# Design review: a nanobody against the C-terminal end of a CoA-binding domain-containing protein

The target is a CoA-binding domain-containing protein, and the sequence here may be only one domain of it. The binder is a nanobody of 121 residues.

Target sequence: MDFSKVHNIAIVGLSDKEDRPSYQVARYLQDHGFRIIPVNPAVETILGEKAYPDLEAIPADIPIDIVDVFRRAEAVPPIVDAATKRGVPVIWLQEGVVHEEAAARARAAGLEVIMDRCIKKEHLRSSNPL

Starting nanobody sequence: QVQLQESGGGLVQAGGSLRLSCAASRSLSNILFTNWYRQPPGMQRELVATIFADDETNYADSVKGRFTISRDRARNTVYLQMNSLKPEDTGVYYCNAREFDSVRMLADDYWGQGTQVTVSS

A model of the two together, with the target as the first chain:
């Protein structure tokens, strides 16, 4: 993954609790120059950013480069459908989030799918100069 | 707490070979990558070679085709095979490893103390 072309990351299932992996990953991304866009229907603000109840509620004039998913596998299909409708180029399913059928549908629709991987861990890997 | 120990440096004639070792004090099961750096006399440290957790490798242009990085997981050791050595390869070689801690959600960087490589003409 070439992170140099990534600016805006919508994080579905982003928790407001500091000890949760989703929060820690989001804070890391924010500290490294990415704009995070929280998606959580129960919270108004996370990490100083306005939270939206779903992907569709994010203003259309905000481009989304990655949809990063911290949700149970059962929630993945509707998130893929929303990301596809919005024209998001990349769907990232975090560690432990696996849905082969939804991933196949997203790839068939032209989306890049990264599955069962931590975006923070991959960014740390990519930060090596070589 | 991880200690990295480099070994295998020394004096060698141009055109010769050396194999450097970087031994870790424990298994690095959540390793992101291991690097070899070098610091030529009076110059800044430069990255020479990288091996990633999946054994993918990358090299600086100056050493491609001459140096090979590899790993022995059973010995917790990463190697740098240096062939066709040139005087400009002279320097202190450092091993560096980055490991992810999934409990803390943080990366740890480990550095060795360095091993001297001197290539005479």
């Amino acid at each position: 993954m070439d992170f140099s072309k990534v600016h805006n990351i919508a994080i579905v299932g982003l928790s407001d609790k500091e000890d949760r992996p989703s929060y820690q990953v989001a804070r890391y991304l924010q500290d490294h120059g990415f704009r995070i866009i929280p998606v959580n229907p129960a919270v108004e603000t996370i990490l100083g950013e306005k939270a939206y109840p779903d992907l569709e509620a994010i203003p259309a004039d905000i481009p989304i480069d990655i949809v990063d998913v911290f949700r149970r596998a059962e929630a993945v299909p509707p998130i893929v459908d929303a990301a596809t409708k919005r024209g998001v180029p990349v769907i990232w399913l975090q560690e432990g989030v696996v849905h082969e059928e939804a991933a196949a549908r997203a790839r068939a629709a032209g989306l890049e799918v990264i599955m069962d991987r931590c975006i923070k861990k991959e960014h740390l890997r990519s930060s090596n100069p070589l | 707490q991880v200690q990295l120990q480099e070994s295998g440096g020394g004096l060698v004639q141009a055109g010769g070979s050396l194999r450097l070792s970087c031994a870790a004090s424990r298994s690095l099961s959540n390793i992101l990558f291991t690097n070899w750096y070098r610091q030529p006399p009076g110059m800044q440290r430069e990255l020479v070679a990288t091996i990633f957790a999946d054994d993918e490798t990358n090299y600086a242009d100056s050493v491609k085709g001459r140096f090979t990085i590899s790993r022995d997981r059973a010995r917790n050791t990463v190697y740098l095979q240096m062939n066709s050595l040139k005087p400009e390869d002279t320097g202190v070689y450092y091993c560096n490893a980055r490991e992810f801690d999934s409990v803390r959600m943080l990366a740890d960087d480990y550095w060795g103390q360095g091993t001297q490589v001197t290539v005479s003409s």

Both chains are numbered sequentially from their first residue, so the nanobody numbers do not follow an antibody numbering scheme. The structures, the contacts and the outcomes below are all computed, and none has been measured, so every statement about binding is a prediction.

## The site

The nanobody sits on the end of the target chain. The helical part of the site includes target residues P21, Q24, V25, K120, K121, L124, R125 and S127, and the loops add E95, C118, N128, P129 and L130. The surface is mixed: K120, K121 and R125 are positively charged, L124, P129 and L130 are greasy, and N128 is polar.

In the starting nanobody, CDR1 places N30 in a hydrogen bond with K121, L32 against K121 and L124, F33 against R125 and N128, and N35 in a hydrogen bond with N128. In CDR2, T50 hydrogen-bonds to N128, F52 lies on R125, and D54 and E56 both form salt bridges with R125. The side chain of N58 hydrogen-bonds to the backbone of L130 and also packs on that residue. Framework residue L47 covers P129 and L130. In CDR3, R98 hydrogen-bonds to S127, F100 covers K120, K121 and L124, M105 packs on P21 and Q24 while its backbone hydrogen-bonds to K120, and A107 sits against L124.

Each design below changes one or two nanobody residues of the incumbent, the best design so far. A change is carried forward only if its design comes out ahead.

## T50V

This CDR2 change is predicted to be very helpful: the design comes out far ahead of the starting nanobody and becomes the incumbent. T50 had a hydrogen bond to target N128. V50 gives that up and packs on N128 and L130 instead, while neighboring F52 now reaches N128 as well as R125. A likely reason is that valine, with no hydroxyl, is better suited to lying beside greasy L130.

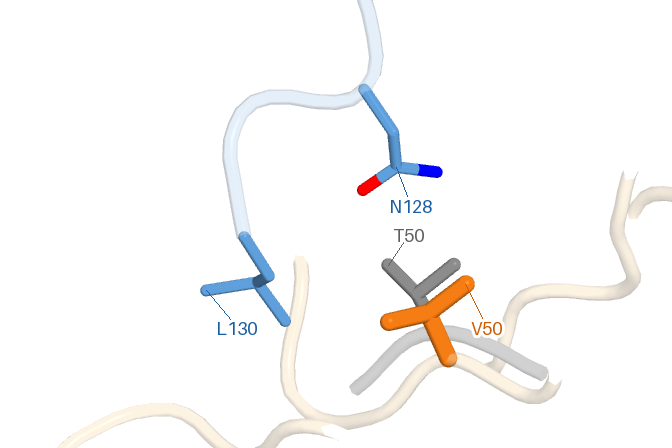
Close-up of T50V, with the old side chain in gray, the new one in orange and target residues N128 and L130 in blue. In every panel, a dashed line is a polar contact in that particular model; the discussion ignores those that don't recur across predictions.

## S102L

Predicted affinity falls steeply with this CDR3 change, and the incumbent stays. S102 has no steady contact with the target, so no lost interaction accounts for the drop. The model does not settle on a trustworthy placement for L102 either, which leaves the result unexplained by contacts. It does show that a residue away from the main contacts is not automatically free to change.

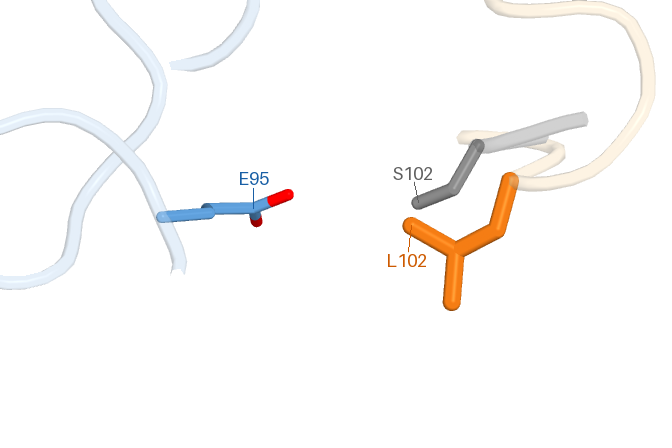
Close-up of S102L, laid onto the earlier design's pose, with target residue E95.

## F52Y

The design comes out behind in the prediction, by a plain margin rather than a large one, and the change is dropped. In the incumbent, F52 packs on target R125 and N128. Y52 keeps the contact with R125 but loses the one with N128. Tyrosine is phenylalanine plus a hydroxyl, so the added polar group may be what fits poorly here.

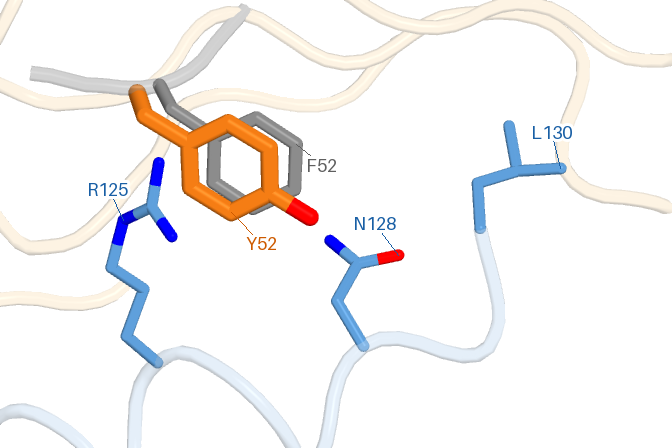
Close-up of F52Y, with target residues R125, N128 and L130.

## N58M

This change is predicted to be very harmful, and N58 stays. The N58 side chain hydrogen-bonds to the backbone of target L130 and packs on the same residue. Methionine could offer greasy contact but cannot make that side-chain hydrogen bond, which probably matters at this spot. The modeled position of M58 is too uncertain to say what it touches.

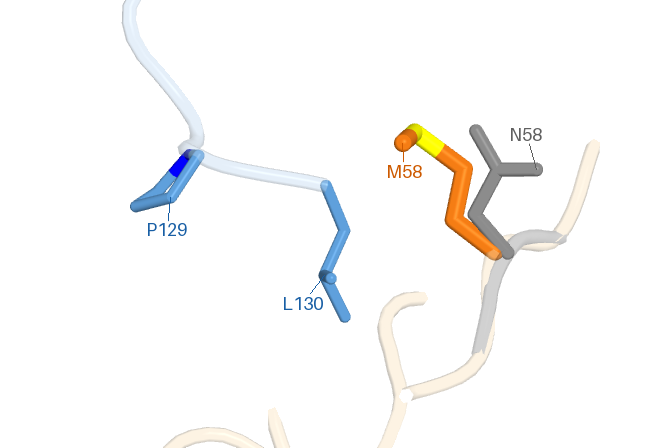
Close-up of N58M, laid onto the earlier design's pose, with target residues P129 and L130.

## N30Q + F52G

Together these changes leave the design far inferior by the score, so neither is kept. N30 had a hydrogen bond to target K121, and F52 packed on R125 and N128. Neither replacement has a dependable modeled position. Glycine has no side chain with which to replace the phenylalanine ring, a plausible source of loss, but the pair cannot show how much each change contributes.

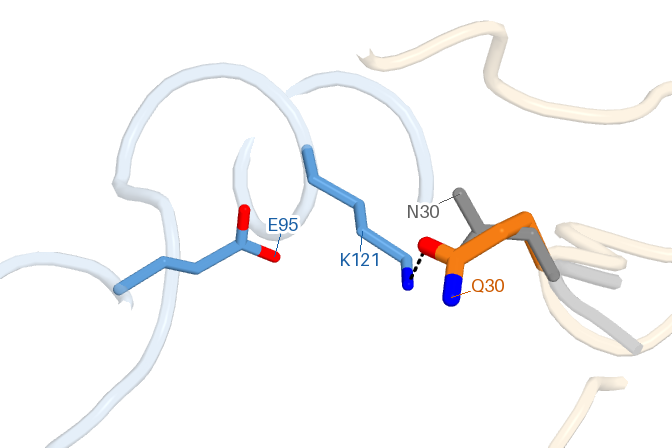
Close-up of N30Q from the N30Q + F52G design, with target residues E95 and K121.

## V50T + N58K

The paired design falls far behind the incumbent in the prediction, and V50 and N58 both stay. T50 regains its hydrogen bond to target N128 and still packs there, but it loses L130, and F52 loses N128. K58 keeps both the hydrogen bond to the backbone of L130 and the packing on that residue.

The first half of this pair simply undoes T50V, whose benefit was predicted to be large. That reversal could account for much of the fall, so the design says little about lysine at 58 on its own.

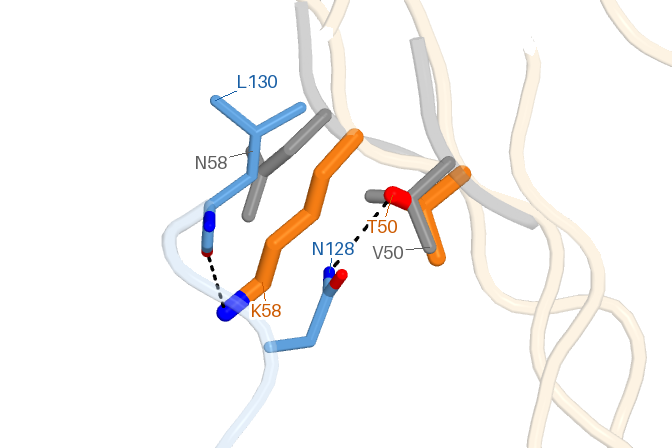
Close-up of V50T + N58K, with target residues N128 and L130.

## F33Q

Predicted affinity drops sharply, and F33 is retained. This CDR1 ring packs on target R125 and N128. Glutamine is polar and has no ring, so it probably cannot replace that broad aromatic contact. No confident position emerges for Q33, so its actual contacts remain unknown.

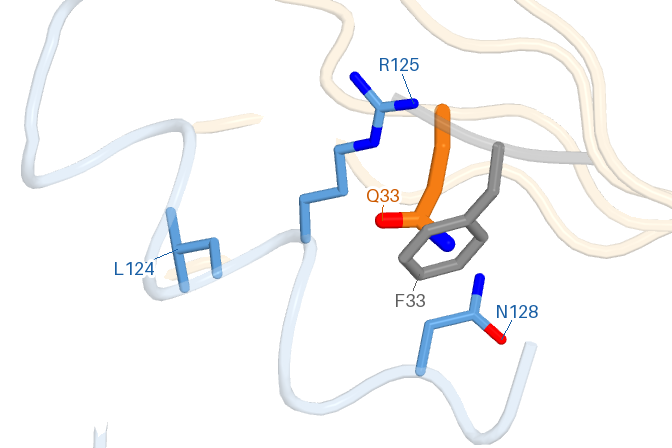
Close-up of F33Q, with target residues L124, R125 and N128.

## F33L + A107R

This pair is predicted to be very harmful, and the incumbent is unchanged. F33 packed on target R125 and N128, while A107 in CDR3 sat against L124. Leucine keeps the greasy character of F33 but not its ring, and arginine puts a long, charged side chain where there was a very small one. Either could hurt. With both changes present and neither reliably placed, the blame cannot be divided.

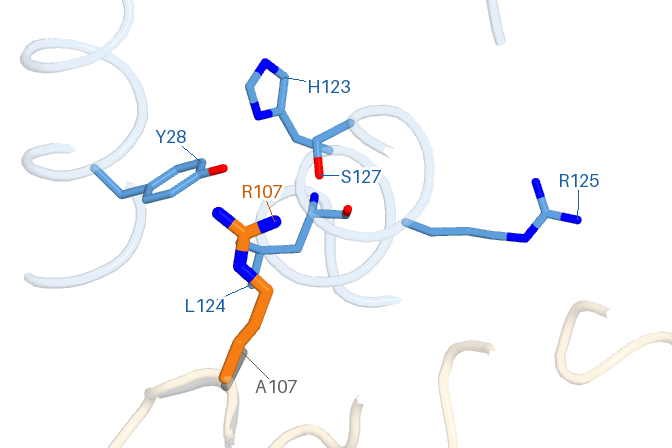
Close-up of A107R from the F33L + A107R design, laid onto the earlier design's pose, with target residues Y28, H123, L124, R125 and S127.

## F33P + F100L

By the score this design is far inferior, and both phenylalanines stay. It removes two rings at once: F33, against target R125 and N128, and F100 in CDR3, against K120, K121 and L124. Losing aromatic surface at both places is a reasonable explanation, though the model offers no firm position for P33 or L100, and the two effects cannot be separated.

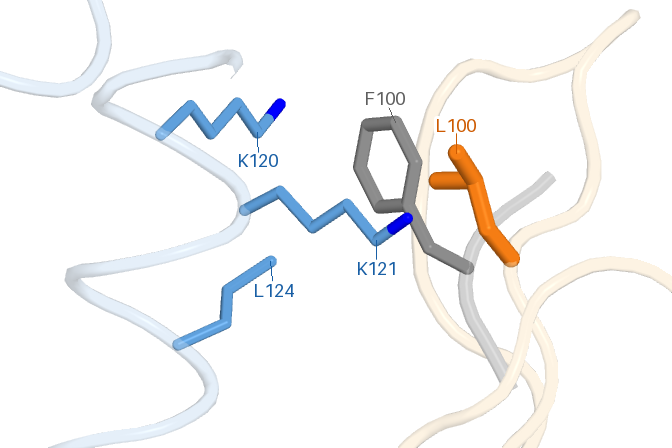
Close-up of F100L from the F33P + F100L design, laid onto the earlier design's pose, with target residues K120, K121 and L124.

## F52L

The design lands far behind the incumbent in the prediction, so F52 remains. The ring at 52 packs on target R125 and N128. Leucine is greasy too, which suggests that greasiness alone is not enough here and that the flat aromatic ring contributes. Where L52 would sit is not modeled with confidence.

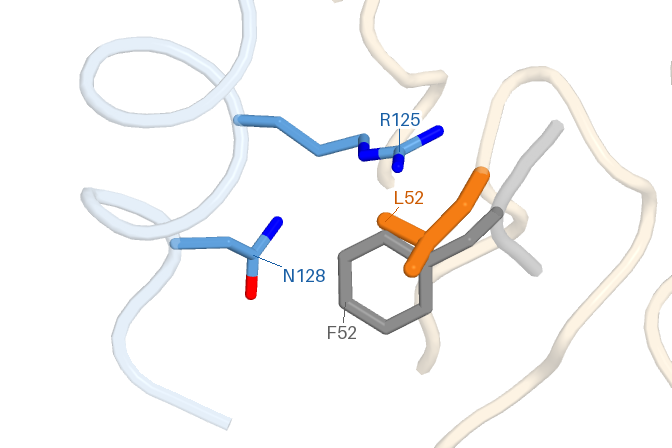
Close-up of F52L, with target residues R125 and N128.

## F33E

A large loss of predicted affinity follows, and F33 stays. On charge alone the change looks attractive, because glutamate could in principle pair with positively charged R125 on the target. The prediction suggests that such an attraction, if it forms at all, does not make up for the missing ring. The model gives no reliable view of E33 to settle the point.

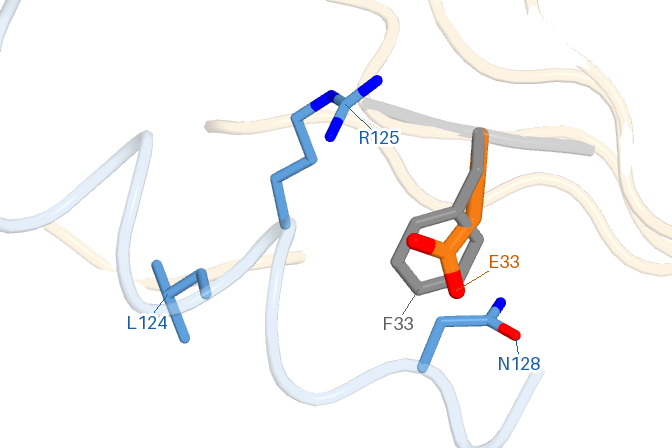
Close-up of F33E, laid onto the earlier design's pose, with target residues L124, R125 and N128.

## F33W + L106D

This pair is predicted to be helpful by a plain margin, and the design becomes the incumbent, carrying T50V, F33W and L106D. W33 packs on target R125 and N128, just as F33 did, with a larger aromatic surface. L106 had no steady target contact, whereas D106 lightly touches K120, whose charge is opposite to its own. Neighboring M105 also gains packing on P21. Both changes make chemical sense, but they arrived together, so the gain cannot be assigned to either.

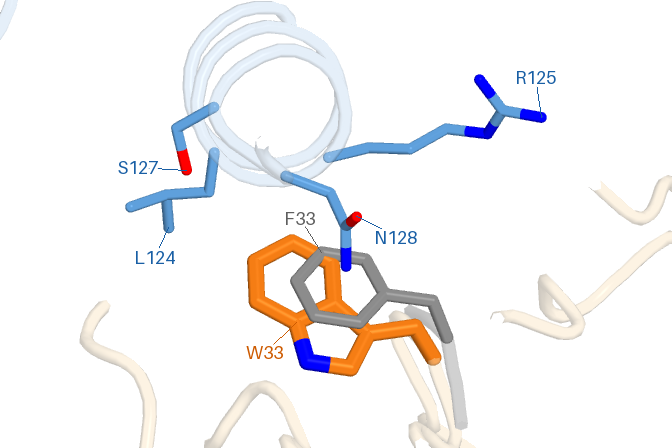
Close-up of F33W from the F33W + L106D design, with target residues L124, R125, S127 and N128.

## N30Q

On its own, this change is predicted to be harmful, though not drastically, and N30 stays. Q30 keeps the hydrogen bond to target K121, so the list of contacts does not explain the loss. Glutamine is one carbon longer and more flexible than asparagine, and holding it in place may cost more.

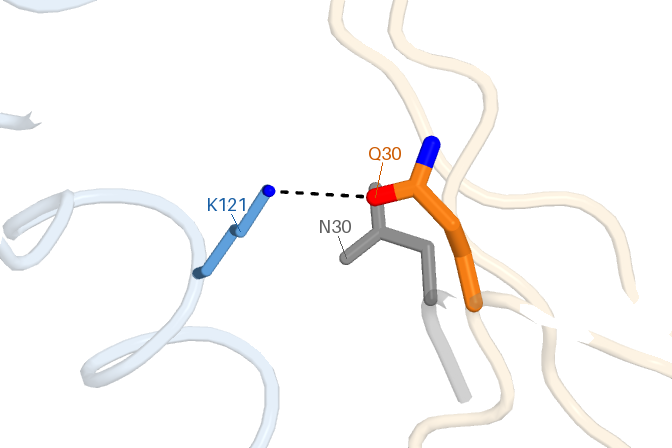
Close-up of N30Q, with target residue K121.

## L32A + D106E

The design comes out far behind in the prediction, and L32 and D106 are kept. L32 packs on target K121 and L124, while D106 only grazes K120. Alanine is much smaller than leucine and would likely leave part of that surface uncovered. Glutamate keeps the charge of aspartate but is longer. Neither new residue is placed with confidence, and the pair does not reveal which change costs more.

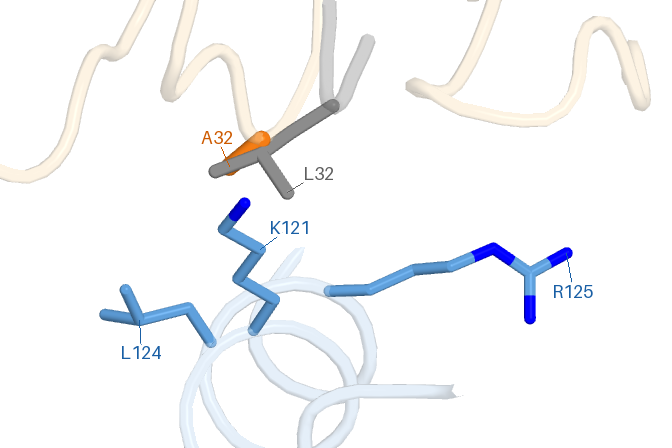
Close-up of L32A from the L32A + D106E design, with target residues K121, L124 and R125.

## Y59L

This change is predicted to be harmless: the design scores level with the incumbent, which stays as it is. Y59 makes only slight contact with target L130, and L59 does the same. A residue this peripheral probably contributes little through its side chain, so swapping one bulky group for another changes little.

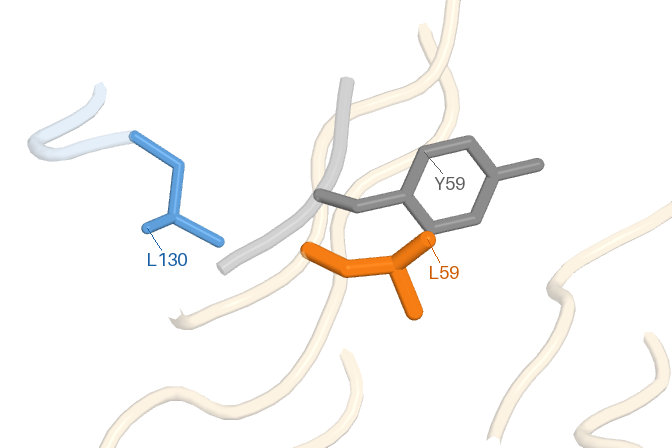
Close-up of Y59L, with target residue L130.

## V50R + A107L

Predicted affinity falls heavily, and neither change is carried forward. V50 packs on target N128 and L130, and A107 lightly touches L124. Arginine brings length and charge to a spot where compact, greasy valine had done well, which is a likely problem. Leucine at 107 is also bulkier than alanine. Both new positions are uncertain in the model, and their effects remain entangled.

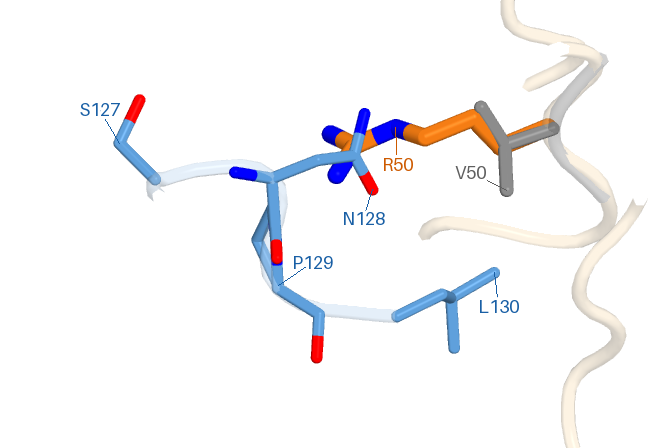
Close-up of V50R from the V50R + A107L design, laid onto the earlier design's pose, with target residues S127, N128, P129 and L130.

## F52Q

The design is inferior by the score, plainly but not hugely, and F52 holds its place. Q52 has only weak contact with target R125 and N128, where the ring had packed on both. Losses also appear nearby: L32 no longer packs on L124, and E56 loses its salt bridge with R125. A polar chain without a ring seems a poor substitute for phenylalanine here.

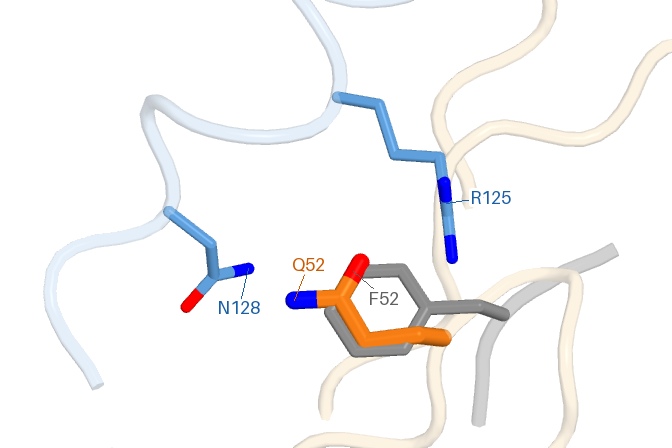
Close-up of F52Q, with target residues R125 and N128.

## Y59R + R98H

This pair is predicted to be harmful by a plain margin, and the incumbent stands. R59 has the same slight contact with target L130 that Y59 had. In CDR3, R98 lightly touched L124 and S127, and H98 has no steady contact at all. Histidine's shorter reach may explain that loss, but the pair does not prove that position 98 drives the result.

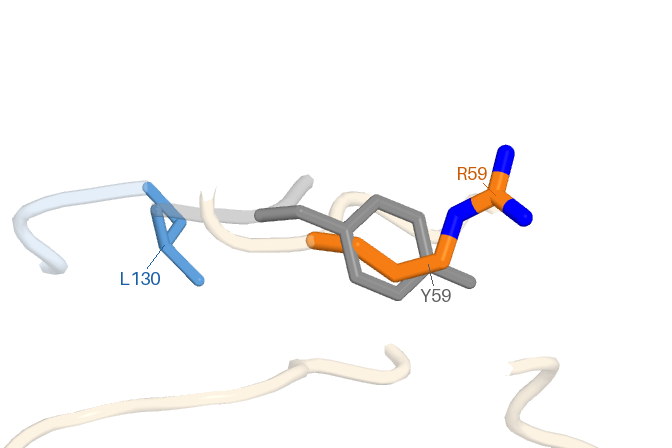
Close-up of Y59R from the Y59R + R98H design, with target residue L130.

## The final design

The best design overall is the starting nanobody with T50V, F33W and L106D. It is predicted to bind far better than the start, and confidence in its modeled interface is moderate.

Final nanobody sequence: QVQLQESGGGLVQAGGSLRLSCAASRSLSNILWTNWYRQPPGMQRELVAVIFADDETNYADSVKGRFTISRDRARNTVYLQMNSLKPEDTGVYYCNAREFDSVRMDADDYWGQGTQVTVSS

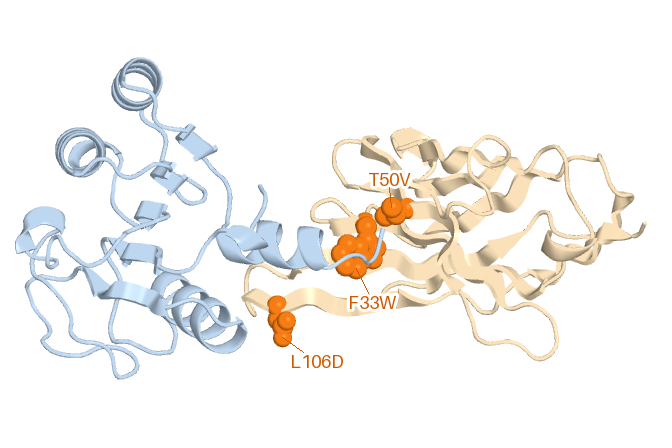
The whole final complex, with the target in pale blue, the binder in pale orange and the side chains that differ from the start as orange spheres.

## What this target wants from a binder

The predictions favor aromatic rings over target R125 and N128. At 33, phenylalanine and tryptophan both serve, with tryptophan arriving in a winning pair. Glutamine and glutamate each cost a great deal alone, and leucine and proline appeared only in losing pairs. At 52, phenylalanine is the best residue tried: tyrosine, glutamine and leucine all fall behind, leucine by the most. F100 probably matters for K120, K121 and L124, but it was changed only as part of a pair.

Near the end of the target chain, position 50 favors a small, greasy side chain that can pack on N128 and L130. Valine is far ahead of threonine there, and arginine failed in company with another change. Position 58 favors asparagine, which both hydrogen-bonds to the backbone of L130 and packs on it. Methionine is predicted to be much worse, while lysine remains unresolved.

Around the positive patch, N30 is preferred to glutamine beside K121, and the acidic residues D54 and E56 pair with R125 in the final model, though neither was itself changed. Aspartate at 106, near K120, is promising but unproven alone. L32 is best left in place, since its only replacement, alanine, came in a losing pair.

The main things to avoid are trading the rings at 33 or 52 for side chains without one, even greasy or oppositely charged ones, and putting leucine at 102, despite that position's lack of steady contact. Bulk at 107 is suspect, though never tested alone. Position 59 tolerates leucine and looks like a place where changes matter less.